The target is a bacterial HTH domain-containing protein: MKFGISSEQIIEQIQRNPAVTLDEIAAALSVTRRSIEKKIKELRDAGYIRREGSNKSGRWIVNDEV

The starting antibody Fv, with heavy (HC) and light (LC) chains each numbered sequentially: VH: DVQLQESGPGLVKPSQSLSLTCTVTGYSITSYGDFNWIRQFPGNKLEWMGYILDSGSTAYNPSLKSRISITRDTSKNQFFLQLNSVTTEDTATYYCAITIDDLSYWGQGTLVTVSA VL: DIVLTQSPTIMSVSPGEKVTLTCSASSSVDSDLLYWYQQKPGSSPKVWIYSASKLASGVPARFSGSGSGTSYSLTISSMEAEDAASYFCLQPEFAPQTFGGGTKLELK

Co-folded model of the target and the binder:
């Protein structure tokens, strides 16, 4: 996909800091939080990432295989 | 009922700072949402100025460079706009607005005139 | 910045006529995050259409929205006096969020 923010950009942010918040990803990529929430849901539903722990103190896990 | 009301001086001199307060009732500014400042120039053009998120994180329109600051006081349920070094081109109606997913709530707007 | 170009700037329409307003984006935007606002004189803007095609609560069924990528439209199937207002598109996807320049819709 070449429309909007890319899955690679989001995964890079998570790999740099697995505890990164959606607000921080949005700031880093120069997009809104609303757009990050949408893309994160897509990545989660497709199995590329998952949330471990709570929304407040949890971490993102990048799955090895897609 | 979510209500927003802008307050602050309606007249500001060039080179000074513009400071506005948005007072929110019926919704906590620490609840999920984007807490925005938006202005509308003479001639109707709308400009998103920036927001402060429920987390306290901010983002600003680059067109305002480093002249803008958005802050909040969660104990008073208020968020604030400061725009430094104003010129007559900053004359506009200033709105505060809350965005929650596809919903938005706007204040009535306050006209700020920048004039010597 | 994503530039949203709306045309025409002003449109005069007789009661009962079909109205089509356009919004063109300088690069592709997510239609799920494309909004239309309505603003009447003396009032703040309010969301009229969201996700390019979904009507906000209370919006009459004569309104519709469509589009994807760089091309979006708002249509009124039959103009009514209360529809006279300014209409703005908004993309809140990319920072900075940007509004179109607006179309002022007048009753002829």
């Amino acid at each position: 996909m070449k429309f909007g923010i890319s899955s690679e950009q989001i995964i890079e942010q998570i790999q740099r800091n697995p505890a990164v918040t959606l607000d921080e990803i949005a700031a880093a990529l120069s997009v809104t939080r609303r757009s990050i929430e949408k893309k994160i849901k897509e990545l989660r539903d497709a199995g590329y990432i998952r949330r471990e722990g709570s929304n407040k103190s949890g971490r993102w896990i990048v799955n090895d295989e897609v | 009922d979510v209500q927003l009301q802008e307050s602050g001086p309606g007249l500001v001199k060039p080179s000074q700072s513009l400071s506005l307060t948005c007072t929110v009732t019926g919704y906590s500014i620490t609840s999920y949402g984007d807490f925005n400042w938006i202005r509308q120039f003479p001639g109707n053009k709308l400009e998103w100025m920036g927001y402060i998120l429920d987390s306290g994180s901010t983002a600003y329109n680059p067109s305002l460079k480093s002249r803008i600051s958005i802050t909040r006081d969660t104990s008073k349920n208020q968020f604030f706009l400061q725009l430094n070094s104003v010129t007559t081109e900053d004359t506009a109606t200033y709105y505060c607005a809350i965005t929650i997913d596809d919903l938005s709530y706007w204040g009535q707007g306050t006209l700020v005139t920048v004039s010597a | 910045d994503i530039v949203l170009t709306q045309s025409p700037t002003i449109m005069s329409v007789s009661p009962g006529e079909k109205v089509t307003l356009t919004c063109s984006a300088s690069s592709s935007v997510d239609s799920d995050l494309l909004y239309w606002y309505q603003q009447k004189p003396g009032s703040s803007p309010k969301v009229w259409i969201y996700s390019a095609s979904k009507l906000a609560s209370g919006v009459p069924a004569r309104f519709s929205g469509s589009g994807s990528g760089t091309s979006y439209s708002l249509t009124i199937s039959s103009m009514e006096a209360e529809d006279a207002a300014s209409y703005f598109c908004l993309q809140p996807e990319f920072a900075p969020q940007t509004f179109g320049g607006g179309t002022k819709l007048e009753l002829k």

Every structure and outcome here reflects how a predictive model sees the interface, and none is a laboratory measurement.

## Mutant 1

HC Y32M/L53F with LC A95P leaves predicted affinity about the same. HC Met32 gives up tyrosine's hydrogen bond to target Glu37, HC Phe53 keeps the packing on target Arg33 but not Asp23, and LC Pro95 loses a backbone hydrogen bond to target Ser30. The pose shifts, breaking salt bridges to target Arg33 and Arg34 while bringing HC Thr99 against Arg34. The contacts do not explain why this costs so little. The starting design remains the parent.

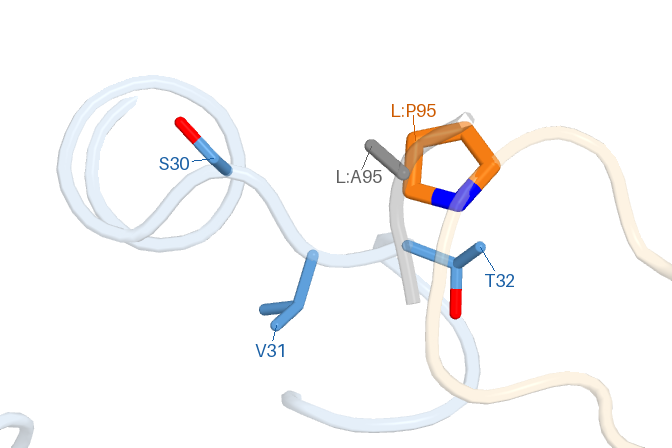
LC A95P beside target Ser30, Val31 and Thr32, with the old side chain in gray, the new one in orange and target residues in blue. Dashes in these pictures mark polar contacts in a single prediction; the text counts only contacts that most of the models share.

## Mutant 2

HC S55T is favored by the calculation. Serine at this CDR-H2 position hydrogen-bonds to Asp23 on a target helix. Threonine keeps that bond and also packs against Asp23, as does nearby HC Ser57 now. The extra methyl group probably tightens the fit without sacrificing the hydroxyl. This mutant becomes the parent.

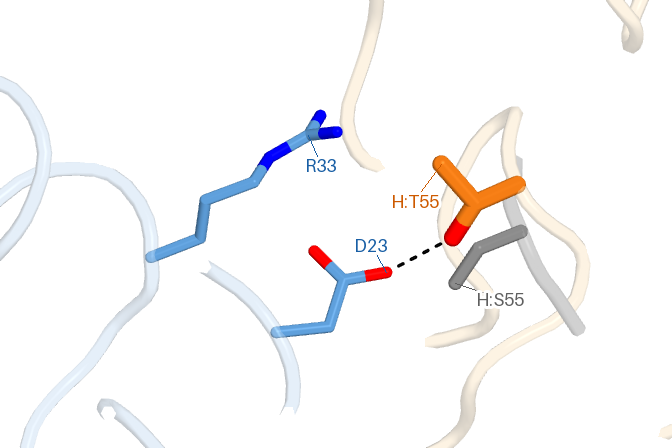
HC S55T with target Asp23 and Arg33.

## Mutant 3

With HC T55S/L103H and LC A95F, predicted affinity holds roughly steady. Returning to HC Ser55 keeps its hydrogen bond to target Asp23 but removes the packing, and HC Ser57 lets go too. LC Phe95 trades the backbone bond to target Ser30 for packing on target Thr32, which may compensate. HC position 103 makes no lasting contact either way. The parent is kept.

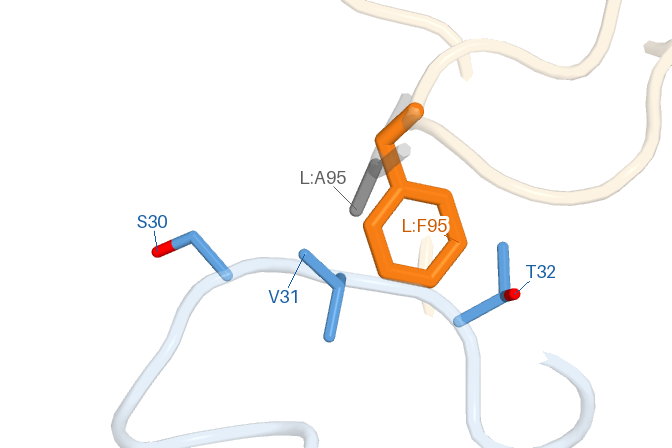
LC A95F next to target Ser30, Val31 and Thr32.

## Mutant 4

HC L53Y/D102W with LC E93I is strongly disfavored by the calculation, which finds no reliable pose. In the parent, HC Leu53 rests on target Arg33, HC Asp102 forms a salt bridge with target Arg34, and LC Glu93 binds target Thr32 through its backbone. Adding bulk while removing negative charge plausibly suits this basic surface poorly, but no single change can be blamed.

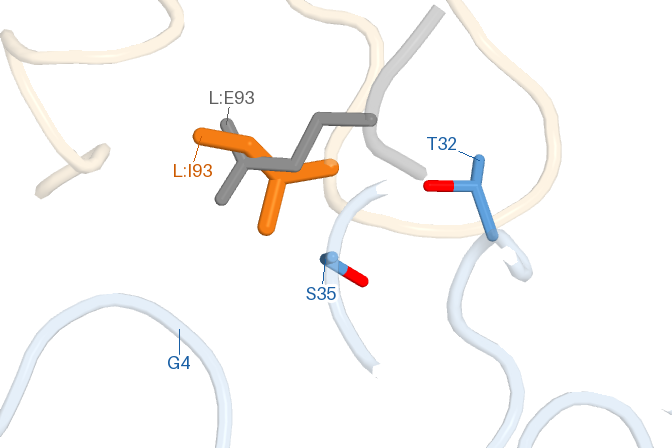
LC E93I with target Gly4, Thr32 and Ser35.

## Mutant 5

Predicted affinity decreases sharply for HC Y51L/D54W/D102Q. The model cannot place this mutant with confidence, so only the parent's contacts offer clues. HC Tyr51 hydrogen-bonds to the backbone of target Arg33, while HC Asp54 and Asp102 pair with target Arg33 and Arg34. Leucine has no hydroxyl and the other replacements have no charge, so the arginines likely lose their partners.

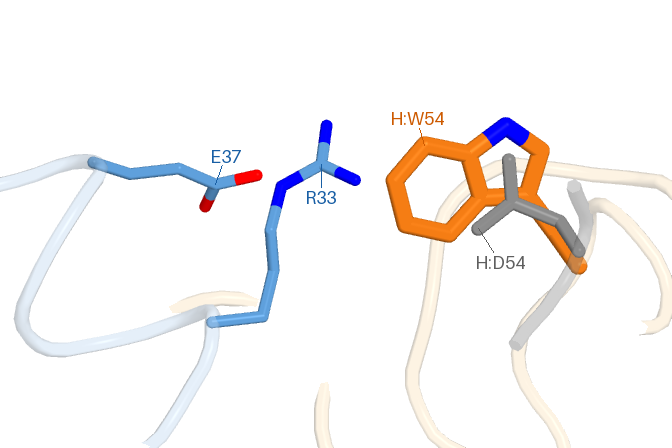
HC D54W near target Arg33 and Glu37.

## Mutant 6

HC D102T with LC D30E/Q97K makes little difference to the calculation. HC Thr102 only grazes target Arg34, so the aspartate's salt bridge looks dispensable in this setting. LC Glu30 moves its charge pairing from target Lys38 to Lys39, and LC Lys97 packs on target Thr32 as glutamine did. New packing by HC Tyr51 and LC Glu93 may offset the loss. The parent stays.

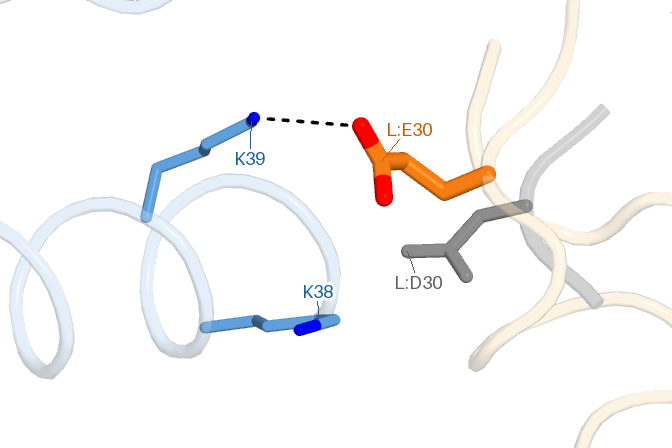
LC D30E beside target Lys38 and Lys39.

## Mutant 7

The calculation heavily disfavors HC L53E/D54Q with LC Y35A, and no dependable pose emerges. The HC changes replace both the leucine lying against target Arg33 and the aspartate paired with it. LC Ala35 cannot make tyrosine's hydrogen bond to target Arg34. Moving the acid along by a residue evidently does not make up for the combined losses.

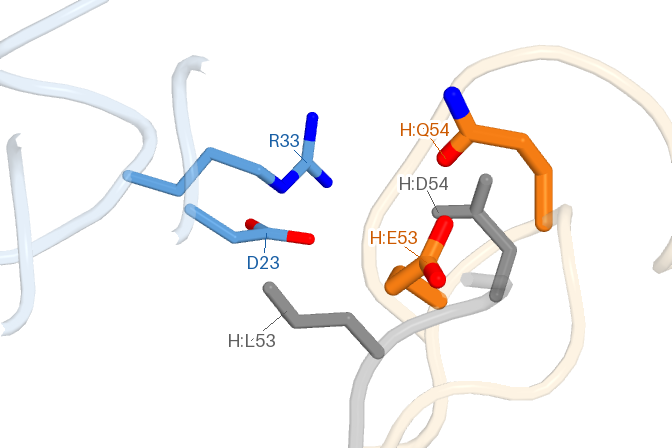
HC L53E/D54Q with target Asp23 and Arg33.

## Mutant 8

LC D32Y/L33Q/Y35D, all in CDR-L1, decreases predicted affinity. LC Tyr32 loses aspartate's salt bridge and packing with target Lys38. LC Gln33 packs on target Ser35 and Lys38 but leaves Arg34, and LC Asp35, probably too short, misses tyrosine's hydrogen bond to that arginine. HC Asp102 picks up Lys38, apparently without repaying the loss.

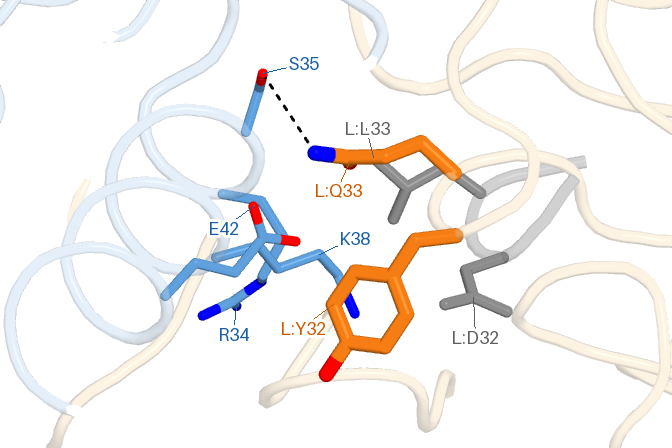
LC D32Y/L33Q near target Arg34, Ser35, Lys38 and Glu42.

## Mutant 9

On its own, HC D54E is disfavored by the calculation. The salt bridge to target Arg33 survives, but HC Tyr51 loses its bond to that residue's backbone and HC Thr55 comes away from target Asp23. In this parent, the longer side chain seems to keep its charge partner at its neighbors' expense.

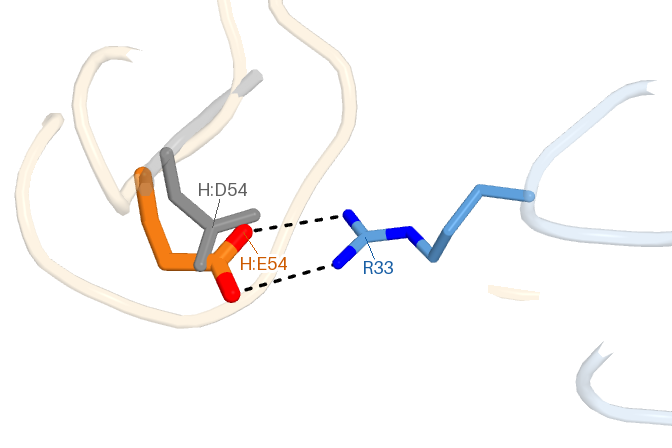
HC D54E facing target Arg33.

## Mutant 10

For HC G33N/S57I with LC Y35F, predicted affinity decreases and the pose becomes uncertain. In the parent, the backbone of HC Gly33 hydrogen-bonds to target Arg33, and the hydroxyls of HC Ser57 and LC Tyr35 bond to target Asp23 and Arg34. Isoleucine and phenylalanine lack those hydroxyls, and asparagine may crowd the glycine site. Any of these could be responsible.

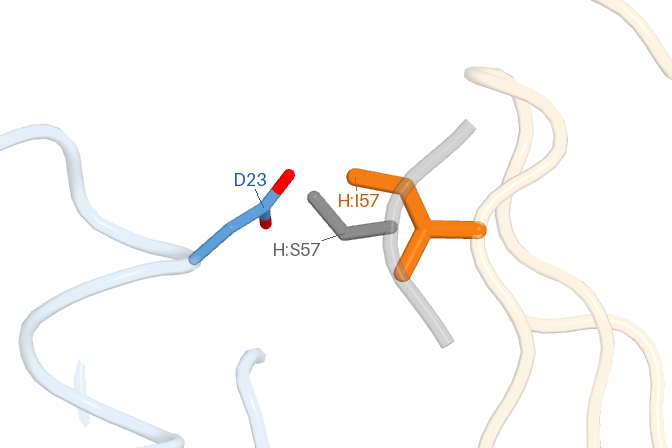
HC S57I beside target Asp23.

## Mutant 11

HC Y32H/D54E with LC Q97E increases predicted affinity. Each new residue keeps its predecessor's contacts: HC His32 packs on target Arg33 and hydrogen-bonds to Glu37, HC Glu54 pairs with Arg33, and LC Glu97 packs on target Thr32.

The gains lie elsewhere. HC Asp34 and Thr99 close in on target Arg34 as LC Leu33 leaves it, and LC Glu93 packs on target Ser35. Since D54E was disfavored alone, its effect seems to depend on its company. All three changes pass into the new parent.

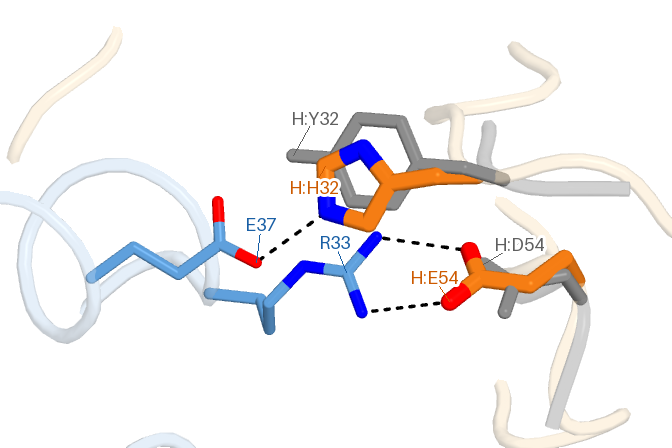
HC Y32H/D54E with target Arg33 and Glu37.

## Mutant 12

HC H32Y/T55S with LC P92E is strongly disfavored by the calculation. The changed positions keep their hydrogen bonds to target Glu37, Asp23 and Thr32, respectively, but HC Asp34 and Thr99 no longer pack on target Arg34. Losing the rigid LC proline could loosen CDR-L3, although the HC reversions may also contribute. The contacts hardly account for so large a drop.

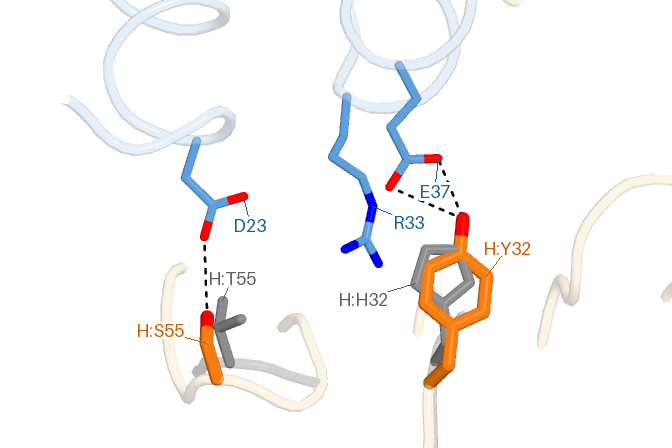
HC H32Y/T55S with target Asp23, Arg33 and Glu37.

## Mutant 13

The calculation is indifferent to HC D101G. This CDR-H3 residue hydrogen-bonds to target Arg34 through its backbone, which glycine does too. The aspartate side chain thus appears to add little, and the parent is unchanged.

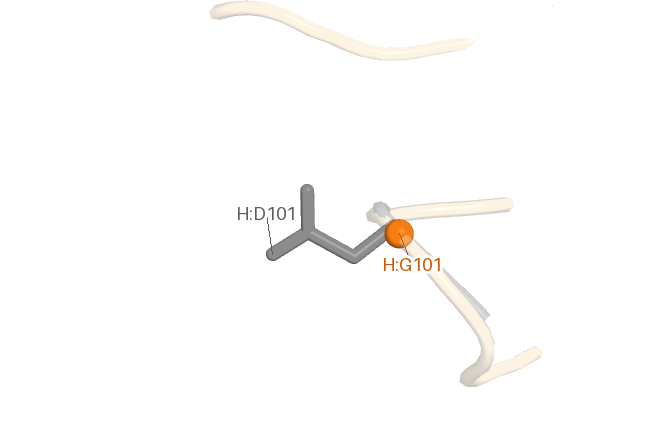
HC D101G, with no target residue near enough to be drawn.

## Mutant 14

Predicted affinity increases with HC D34E and LC L33F/A95L. HC Glu34 switches its salt bridge from target Arg33 to Arg34. LC Phe33 adds Arg34 to the packing that leucine made on target Ser35 and Lys38, and LC Pro92 also settles against it. LC Leu95 keeps the backbone bond to target Ser30 while spreading over Ser30, Val31 and Thr32.

HC His32 and Gly33 lose contact with target Arg33, and LC Tyr35 packs less on Arg34. The wider coverage probably outweighs this, though the credit cannot be divided among the changes. This mutant is the new parent.

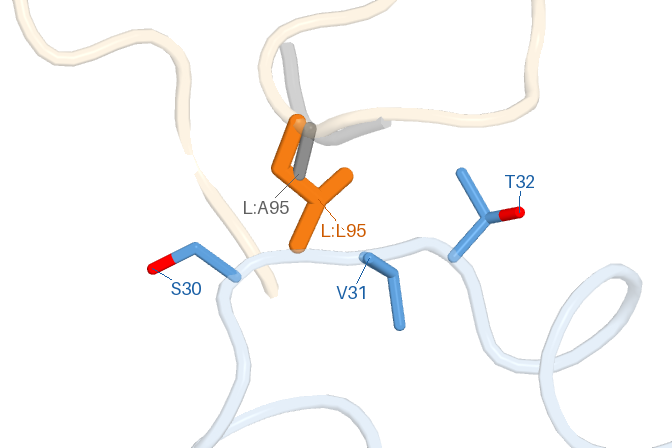
LC A95L against target Ser30, Val31 and Thr32.

## Mutant 15

HC D101G/L103T with LC K54N is neither favored nor disfavored. HC Gly101 again preserves the backbone bond to target Arg34, and the other positions have no stable contact before or after. LC Glu93 gains a hydrogen bond to the backbone of target Ile5 without evident benefit, so the parent stands.

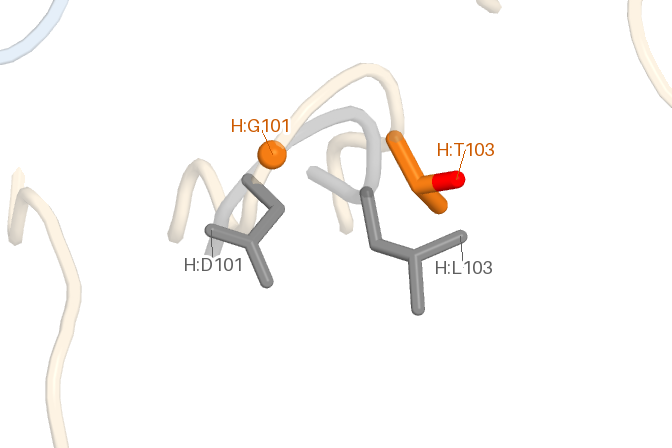
HC D101G/L103T, with no target residue within drawing range.

## Mutant 16

A large decrease in predicted affinity follows HC H32Y/S57T with LC L95Y, and the model settles on no trustworthy pose. The parent uses HC His32 to bond with target Glu37, HC Ser57 to hold target Asp23, and LC Leu95 to cover the target loop from Ser30 to Thr32. Every replacement is larger, so crowding is possible, but the cause is unresolved.

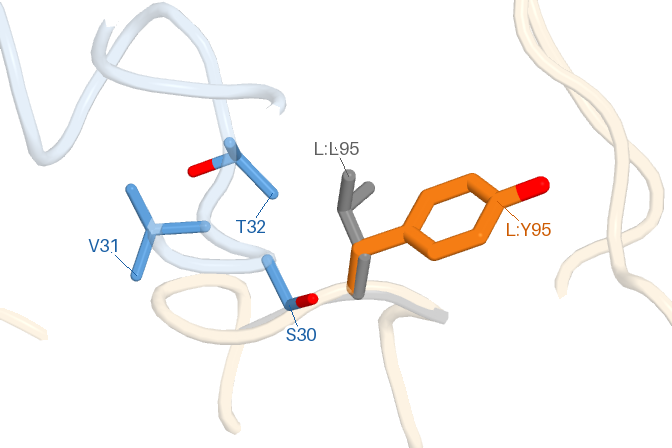
LC L95Y near target Ser30, Val31 and Thr32.

## Mutant 17

The calculation disfavors HC E54M with LC E93D/L95I. LC Ile95 reproduces leucine's contacts, and LC Asp93 still bonds to target Thr32 and Ser35. Uncharged HC Met54, however, loses the salt bridge to target Arg33 and finds no other partner. That is a likely contributor, alongside LC Asp30 parting from target Lys38 and HC Asp101 nearing the like-charged target Glu37.

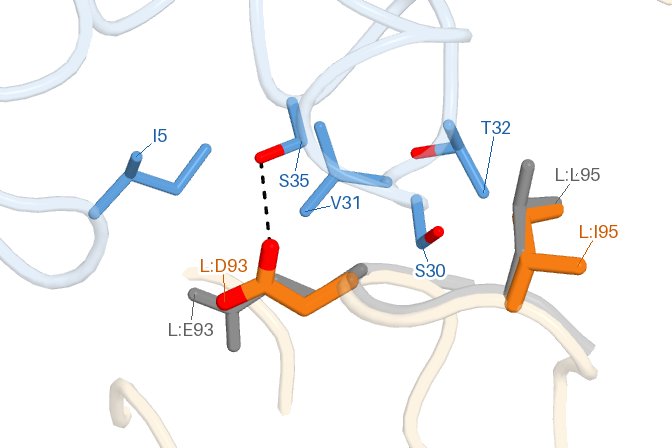
LC E93D/L95I with target Ile5, Ser30, Val31, Thr32 and Ser35.

## Mutant 18

HC L53F alone decreases predicted affinity steeply. Phenylalanine keeps leucine's packing on target Arg33 and also reaches Asp23, but HC Ser57 stops packing on Asp23 and HC Asp101 approaches target Glu37. The ring may be too bulky for this arrangement. The same change was tolerated in mutant 1, where it came with other changes and a shifted pose.

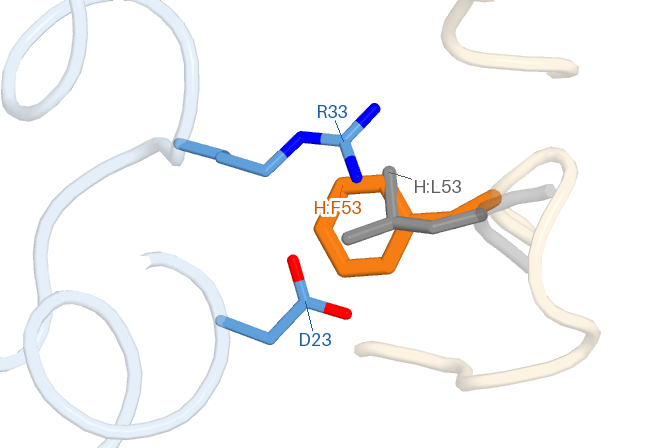
HC L53F with target Asp23 and Arg33.

## What the target wants

The best design overall is mutant 14, which carries HC Y32H/D34E/D54E/S55T and LC L33F/A95L/Q97E. The calculation favors it far above the starting design, with moderate confidence in its interface.

Its sequence is: VH: DVQLQESGPGLVKPSQSLSLTCTVTGYSITSHGEFNWIRQFPGNKLEWMGYILETGSTAYNPSLKSRISITRDTSKNQFFLQLNSVTTEDTATYYCAITIDDLSYWGQGTLVTVSA VL: DIVLTQSPTIMSVSPGEKVTLTCSASSSVDSDFLYWYQQKPGSSPKVWIYSASKLASGVPARFSGSGSGTSYSLTISSMEAEDAASYFCLQPEFLPETFGGGTKLELK

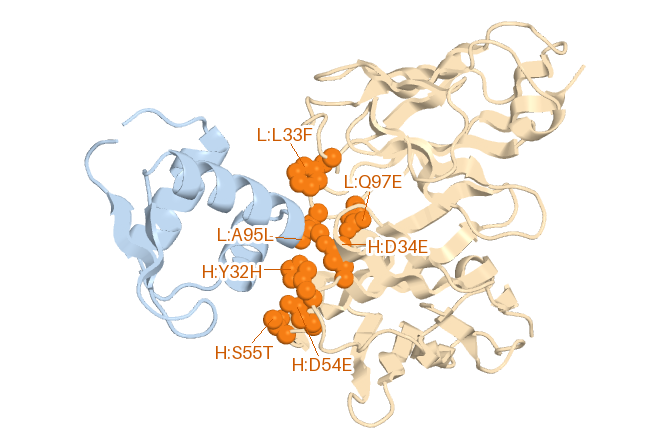
The whole final complex, with the target in pale blue, the binder in pale orange and side chains that differ from the start as orange spheres.

The predictions favor meeting the target's basic helix with acids supported by close packing. Target Arg33 takes an acid at HC 54, leucine at HC 53 and a hydrogen bond to its backbone from HC Tyr51. Target Arg34 is surrounded by HC Glu34 and Thr99 and LC Phe33, Tyr35 and Pro92. LC Asp30 and Asp32 cover target Lys38, with Asp30 also reaching Lys39.

At the target's acidic residues, the predictions favor hydrogen-bond donors: HC His32 for Glu37, and the small hydroxyl side chains of HC Thr55 and Ser57 for Asp23. S55T is the only improvement traced to a single change. The target loop from Ser30 to Thr32 is held by the backbone of CDR-L3, with hydrophobic cover from LC Phe94 and Leu95. The side chains at HC 101 and 103 appear to matter little.

The predictions argue against an aromatic ring at HC 53 in this design. They also caution against removing the charge at HC 54 or replacing LC Tyr35 or Pro92, although those were only tried alongside other changes. Even a conservative swap such as HC D54E is best judged together with its neighbors.